# Mutating a nanobody against a TNase-like domain-containing protein

The target was a TNase-like domain-containing protein from Sauria.

Target sequence: MYIILGNSNGLLLVRLAGVELTSDGVIWLKEEMKPSQMIWFQLLGRKESALDCFVIVKKGRFSSICLNEEILRQGLGKTVCIEGLAHESWIYWKLHKRLLQAEMKAVKKRKGIWKEETFIEKLKEHISNYRFIQKLKQFAIWLRNRL

Starting nanobody, numbered sequentially along the chain: DVQLVESGGGLVQAGGSLRVSCAASGRTDSIYVMGWFRQAPGKEREFVAAINLNFDITYYADSVKGRFTISRDSAKNTVYLQMNSLKPEDTAVYYCAAIELPGSYSVDDEDDYDYWGQGTQVTVSS

A model of the two together, with the target as the first chain:
């Protein structure tokens, strides 16, 4: 998914490096990016006509938000390889670890796509209780046959 | 790793000026933000000033705004804190700190800083 940005010399295609967006993530990103917002781009790589970047927006007087991390923190995407960086480099490992940490926060807080993981975990607990219900059914059949 | 060394601390009379420096070495190209914090005896460490080295954006705590100026050299390896109109309450150990690589951060949150210097003493006599 691409962010199209214009300047005096043309349009730039920018991707969130290391992030695979969901469809809800695309919607959230369009609403989060506003024309008056100050945006900084840190170029990490290039793929065809698109720039793989960390996208930084000013949040408050002292604060800045990396959209790559925030979209993962909201459960609106998944961490993928950062294109254009060597996997053995310390830069890759540190940036990739930051993205994974943001994703793990979404998992812990059960946000976005991770709500469905919690549902699957509850379903697994339901299946575990199935054995207890089967024992109750066998007991009920036994009782019926004695009567 | 990144190493930070402060210098330029000392004794100065109230109303005077002093400039402290922070020299970075090691992986200095990866430094994204340089900041200054200070800790007075018996008090918690507090934010003073910071500069984003990629975009030259500066930040100041309200207690020092208008009196202190953060700047850097053209090589981006050294950051300066010019302290004017010094007051006895500015007496503290001044620490240099750095945030490595872009990401989410608050420049006034000491927990967001990856590297710290050893500190330099600034004493303002009345």
């Amino acid at each position: 998914m691409y962010i199209i940005l214009g300047n005096s010399n043309g349009l730039l295609l920018v991707r969130l490096a290391g992030v695979e967006l969901t469809s809800d993530g695309v919607i959230w990103l369009k609403e989060e990016m506003k024309p008056s917002q100050m945006i900084w781009f840190q170029l990490l790589g290039r793929k065809e006509s698109a720039l793989d970047c960390f996208v930084i927006v000013k949040k408050g007087r002292f604060s800045s938000i990396c959209l790559n991390e925030e979209i993962l923190r909201q459960g609106l995407g998944k961490t993928v390889c950062i294109e254009g960086l060597a996997h053995e480099s310390w830069i890759y490992w540190k940036l990739h670890k930051r993205l994974l940490q943001a994703e793990m926060k979404a998992v812990k807080k059960r946000k976005g796509i991770w709500k469905e993981e919690t549902f699957i975990e509850k379903l697994k607990e339901h299946i575990s209780n199935y054995r207890f219900i089967q024992k109750l059914k066998q007991f009920a059949i036994w009782l019926r046959n004695r009567l | 790793d990144v190493q930070l060394v402060e210098s330029g601390g000392g004794l100065v009379q109230a109303g005077g000026s002093l400039r402290v420096s922070c020299a970075a070495s090691g992986r200095t190209d990866s430094i994204y933000v340089m900041g200054w914090f200070r800790q007075a005896p018996g008090k918690e460490r507090e934010f003073v000033a910071a500069i984003n080295l990629n975009f030259d954006i500066t930040y100041y705590a309200d207690s020092v705004k208008g009196r202190f100026t953060i700047s850097r050299d053209s090589a981006k390896n050294t950051v300066y804190l010019q302290m004017n109109s010094l007051k006895p309450e500015d007496t503290a150990v001044y620490y240099c700190a750095a945030i490595e690589l872009p990401g989410s951060y608050s420049v006034d949150d000491e927990d967001d800083y990856d590297y710290w210097g050893q500190g330099t003493q600034v004493t303002v006599s009345s």

All structures and effects on binding described here were predicted by computation, not measured.

## Step 1: I57L

At first pass, I57L seemed neutral for predicted binding. In the binder's CDR2, I57 had rested against W40 on a target strand, and leucine did the same. The two side chains are similar in size and hydrophobicity, which probably made them interchangeable here. The starting design remained the reference, the best design so far.

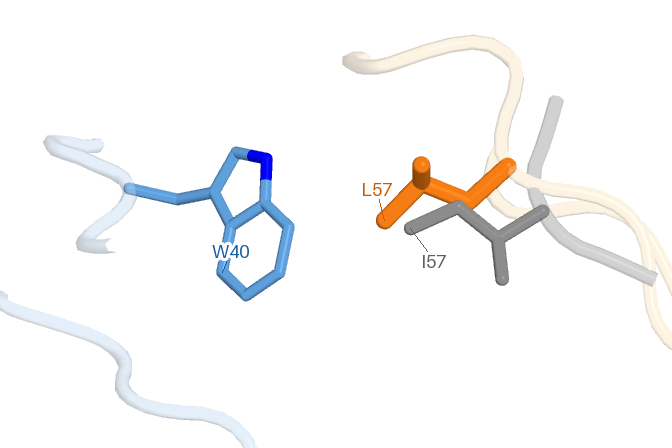
I57L beside target W40, with the old side chain in gray, the new one in orange and target residues in blue. In every panel, a dashed line is a polar contact in that particular model; the text follows the consensus of the predictions, so the two can differ.

## Step 2: S30W

Next came S30W, which was predicted to help binding. In CDR1, serine had touched only the target's W90, whereas tryptophan also reached Q42, L44 and I91. Its broad ring plausibly covered more of this largely hydrophobic patch between strand and helix.

Nearby, binder Y32 replaced N54 as the hydrogen-bond partner of target Q42, and binder P102 met target L95. Binder R27 also came close to the like-charged K94 of the target. S30W was carried forward in the new reference.

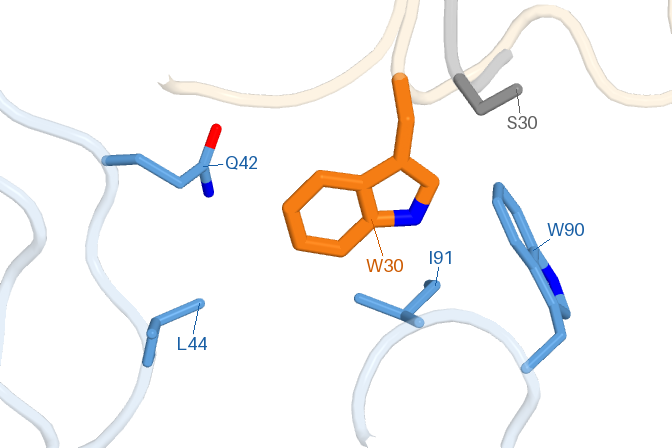
S30W with target Q42, L44, W90 and I91.

## Step 3: D108N

Once D108N was introduced, the modelled interaction was about as strong as the reference's. Both aspartate and asparagine at this CDR3 position lay against F62 in a target loop, so the negative charge appeared dispensable. D108 stayed.

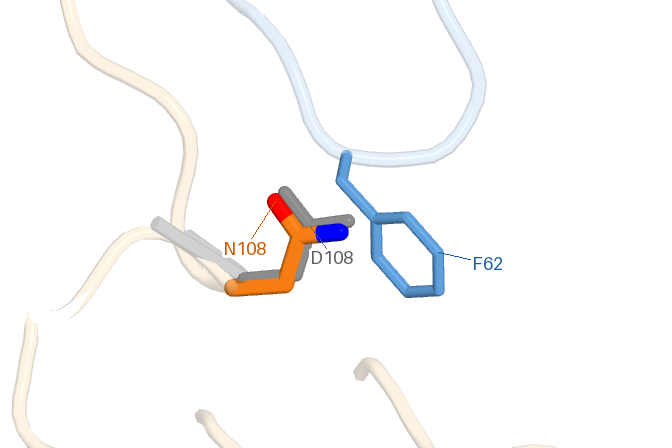
D108N beside target F62.

## Step 4: S106E

For the S106E variant, predicted affinity held steady. Serine in CDR3 had sat against target S63, and the longer, acidic glutamate kept that contact without adding another. The mutation was not kept.

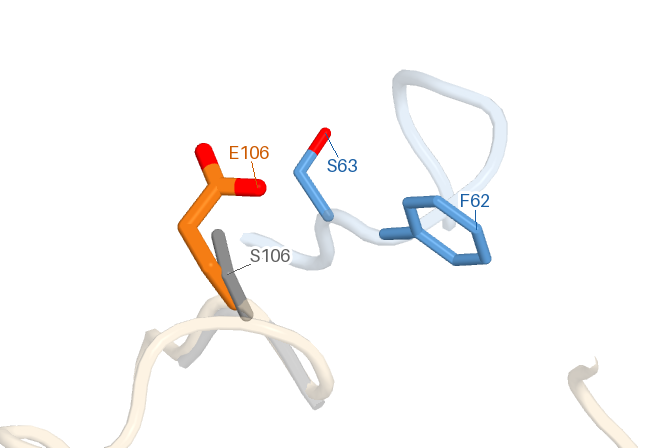
S106E with target F62 and S63.

## Step 5: S106R

The S106R variant was computed to bind about as strongly as the reference. Arginine also lay against target S63, although binder S104 lost a hydrogen bond to target E69. Tolerance of either charge suggested that position 106 had room to spare. Serine was retained.

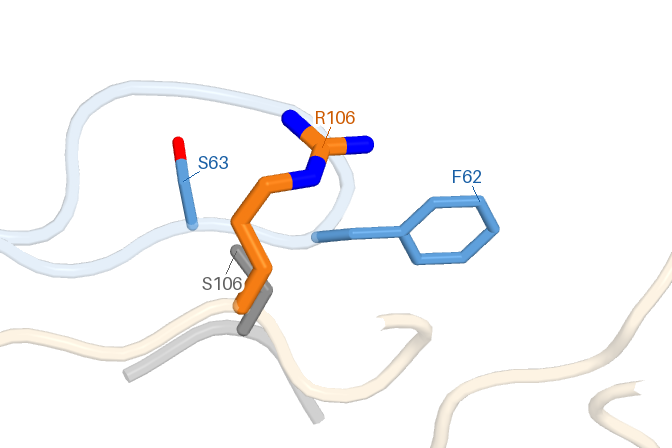
S106R with target F62 and S63.

## Step 6: S104R

A look at S104R suggested a large loss of predicted binding. In CDR3, S104 had hydrogen-bonded to the backbone of target C66 and, through both its side chain and its backbone, to E69 on a helix. Arginine gave up these bonds and instead leaned on target I65.

A positive charge near E69 might sound attractive, but no salt bridge formed. The site probably needed a short hydroxyl side chain, and the reference kept S104.

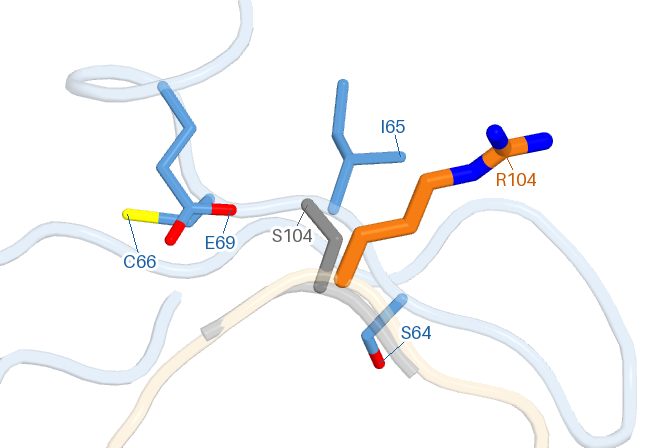
S104R with target S64, I65, C66 and E69.

## Step 7: I57P

Then came I57P, which left predicted binding essentially unchanged. In the current reference, binder I57 touched target M38, while proline made no stable contact with the target. Losing that contact at no clear cost suggested that it contributed little. I57 stayed.

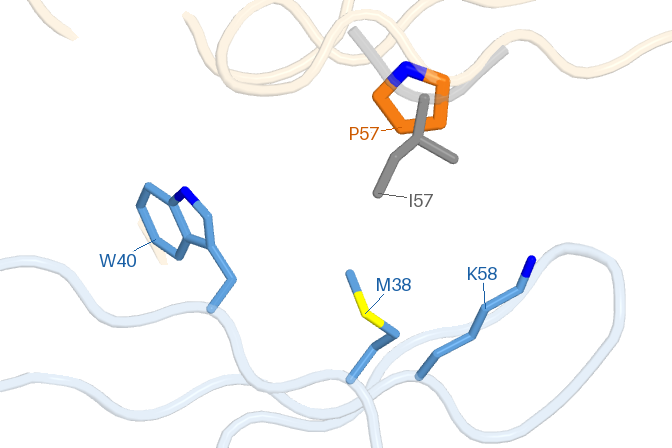
I57P with target M38, W40 and K58.

## Step 8: I57L

With I57L introduced again, now alongside W30, the modelled interaction kept its strength. The binder's side chain traded target M38 for W40, apparently one modest hydrophobic contact for another. The reference did not change.

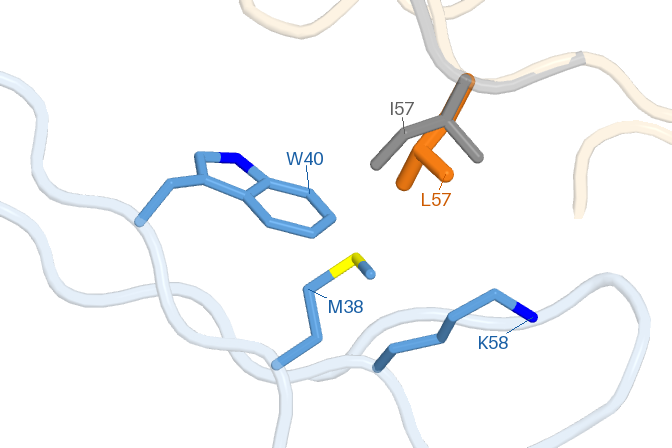
I57L with target M38, W40 and K58.

## Step 9: D108T

For D108T, the expected affinity stayed level. Threonine lay against target F62, as aspartate and asparagine had. Binder R27 was no longer close to target K94, but easing that like-charge pairing brought no evident benefit. D108 was retained.

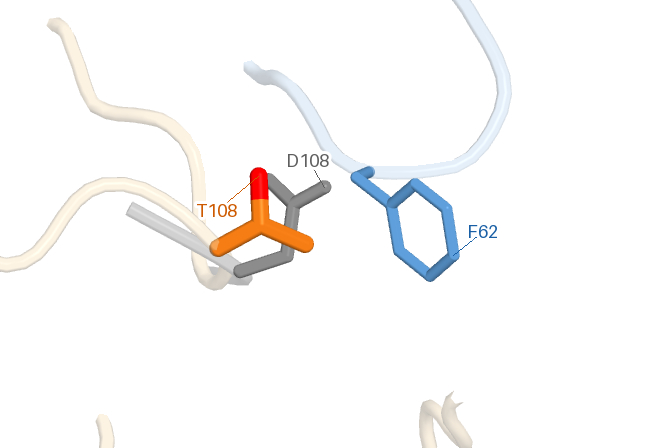
D108T beside target F62.

## Step 10: S104I

The S104I variant was predicted to bind far more weakly than the reference. Isoleucine touched target I65 and R73 and kept the backbone hydrogen bond to E69, but it had no hydroxyl to bond with C66 or E69. Binder L101 also lost contact with target W90, as did binder P102 with target Q42.

As with arginine, new packing apparently could not make up for serine's fit and hydrogen bonds. S104 stayed.

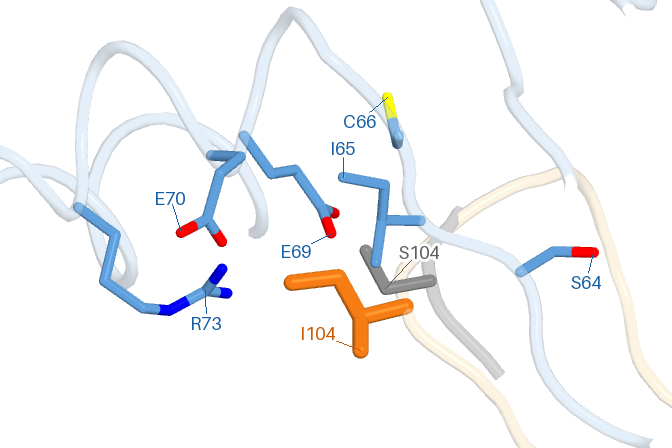
S104I with target S64, I65, C66, E69, E70 and R73.

## Step 11: W30M

On inspection, W30M seemed to hurt predicted binding. Of the target residues that tryptophan had covered, methionine kept only I91, giving up Q42, L44 and W90. Binder L101 also slipped off W90, and the hydrogen bond to Q42 passed from binder Y32 back to N54. Poorer coverage of W90 may have explained the decline, and W30 was retained.

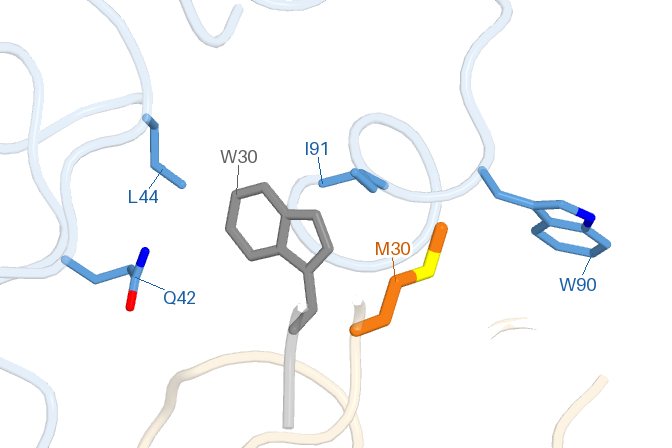
W30M with target Q42, L44, W90 and I91.

## Step 12: N52M

N52M followed and made no real difference to predicted binding. In CDR2, asparagine had only grazed target W40, whereas methionine settled against it. Meanwhile, binder Y32 lost its hydrogen bond to target Q42, and binder S104 lost its backbone bond to target E69. Gains and losses may have cancelled, and the mutation was not kept.

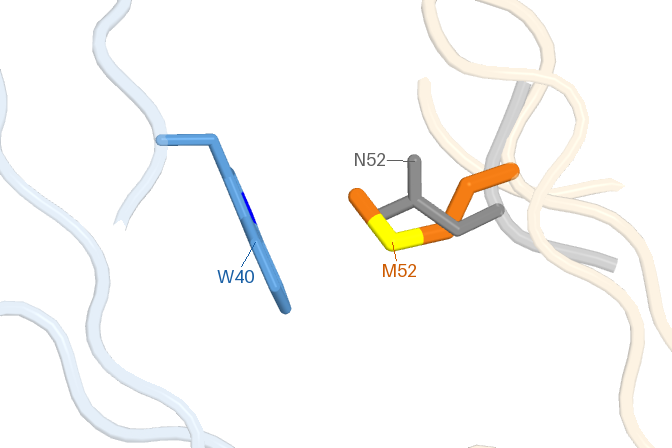
N52M beside target W40.

## Step 13: V107A

Once V107A was introduced, the modelled interaction strengthened. In CDR3, valine had both pressed against target F62 and shared a backbone-to-backbone hydrogen bond with it. Alanine kept only the bond.

Around target Q42, binder N54 regained its hydrogen bond and F55 made contact, while Y32 lost its bond. Binder W30 drew away from target Q42 and L44. The smaller side chain may have let the loop settle better, though the contacts did not clearly explain the gain. The reference became S30W/V107A.

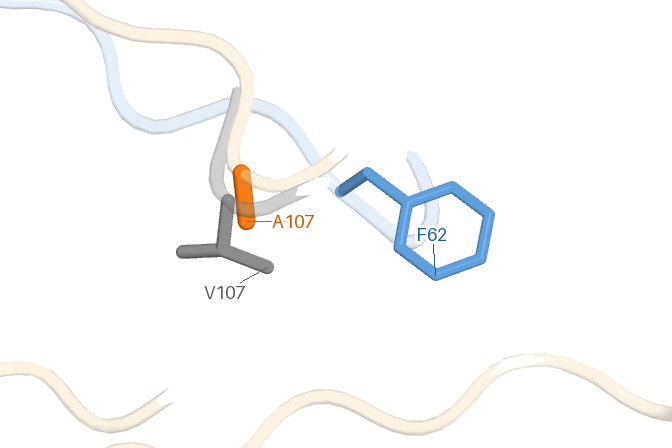
V107A beside target F62.

## Step 14: S106D

For the S106D variant, computed affinity was about the same. In this reference, binder S106 hydrogen-bonded to target S63, and aspartate, a good acceptor, preserved that bond. Serine stayed.

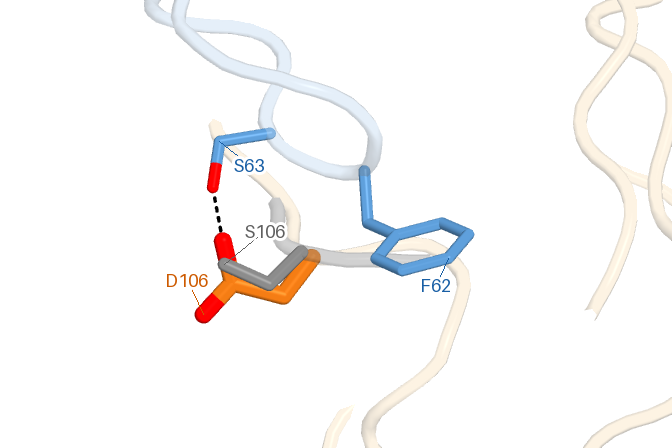
S106D with target F62 and S63.

## Step 15: Y105D

The Y105D variant was expected to bind much more weakly than the reference. In CDR3, tyrosine had lain against S64 on a target strand while their backbones hydrogen-bonded. Aspartate kept the backbone bond but lost the packing. Binder S106 lost its bond to target S63, and W30 replaced F55 against target Q42.

The ring probably helped seat this stretch of the loop in a way a short, charged group could not. Y105 was retained.

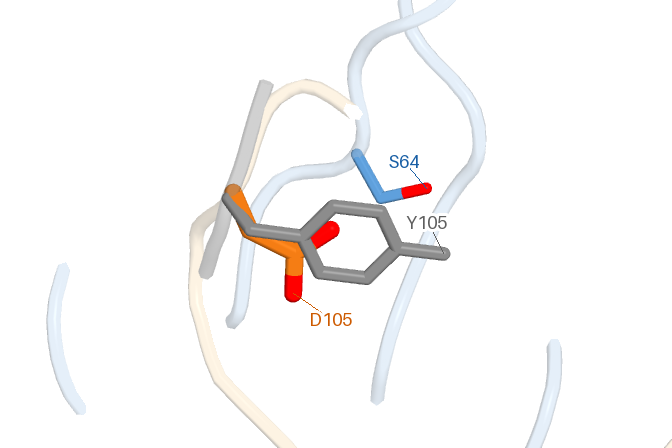
Y105D beside target S64.

## Step 16: W30S

A check of W30S suggested little effect on predicted binding. Restoring serine kept the contact with target W90 and lost that with I91. This was surprising after step 2, but in the V107A background tryptophan had already withdrawn from target Q42 and L44, so it may have had less to lose. The reference kept W30.

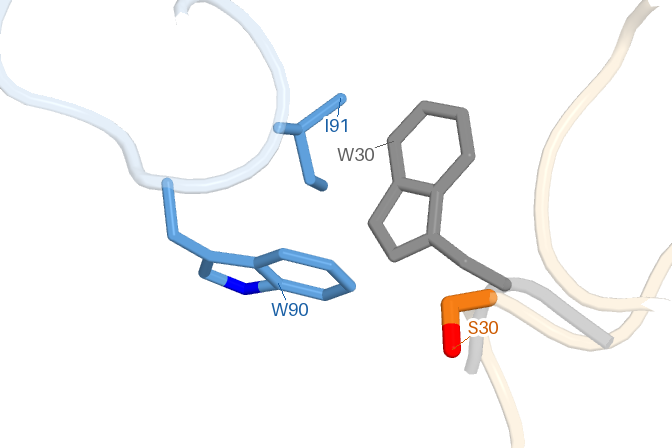
W30S with target W90 and I91.

## Step 17: W30L

Next was W30L, which was predicted to hurt binding. Leucine touched target W90 and I91 just as tryptophan had, but binder L101 lost its contact with W90. That loss had also accompanied methionine, though not serine. These aliphatic side chains may therefore have disturbed the neighboring CDR3 packing, since size alone could not explain the pattern. W30 stayed.

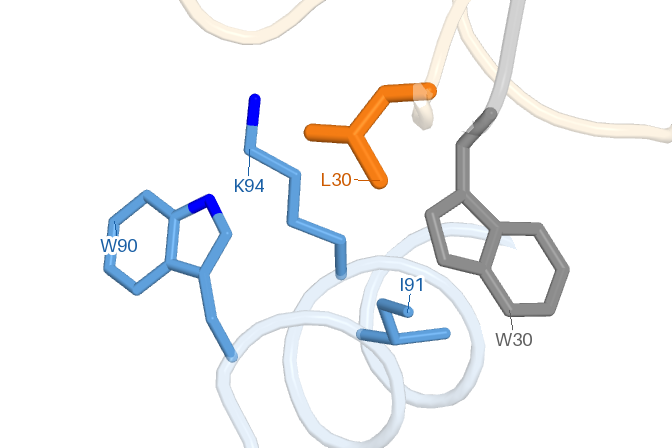
W30L with target W90, I91 and K94.

## Step 18: L101T

Once L101T was introduced, the predicted interaction grew stronger. In CDR3, leucine had spanned W90, I91, K94, L95 and R98 along a target helix, with a backbone hydrogen bond to R98. The smaller threonine touched only W90 and I91.

Binder E100 also lost its backbone bond to R98, but S104 gained one. Binder W30 returned to target L44, and Y32 came to rest against target Q42. Trimming the side chain plausibly allowed its neighbors to fit better. L101T was carried forward.

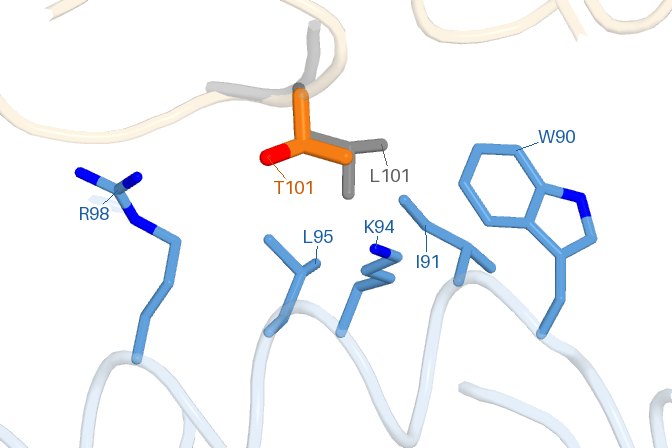
L101T with target W90, I91, K94, L95 and R98.

## The final design: S30W/L101T/V107A

The best design overall combined S30W, L101T and V107A. It was predicted to bind far better than the starting nanobody, and its interface was modelled with confidence.

Final sequence: DVQLVESGGGLVQAGGSLRVSCAASGRTDWIYVMGWFRQAPGKEREFVAAINLNFDITYYADSVKGRFTISRDSAKNTVYLQMNSLKPEDTAVYYCAAIETPGSYSADDEDDYDYWGQGTQVTVSS

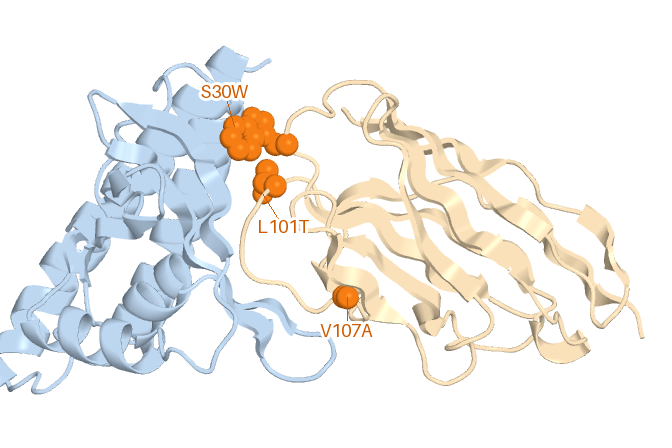
The final complex, with the target in pale blue, the binder in pale orange and the side chains that differ from the start as orange spheres.

## What this target wants from a binder

The predictions favored a CDR3 held along target residues F62 to C66 and against E69. The most sensitive binder positions tested were S104, whose small hydroxyl side chain bonded to C66 and E69, and Y105, whose ring lay against S64. Arginine or isoleucine at 104 and aspartate at 105 were the substitutions most worth avoiding.

At the target's W90 and I91 patch, the predictions favored tryptophan at binder position 30, although serine matched it in the V107A background. Methionine and leucine were disfavored there. Smaller side chains were preferred at 101 and 107, where threonine and alanine each improved predicted binding despite touching less of the target themselves.

Binder positions 52, 57, 106 and 108 tolerated every substitution tried and gained from none. The final model also held salt bridges from binder D62 to target R61 and from binder E100 to target K94, as well as binder F55 against target W40, but their importance went untested.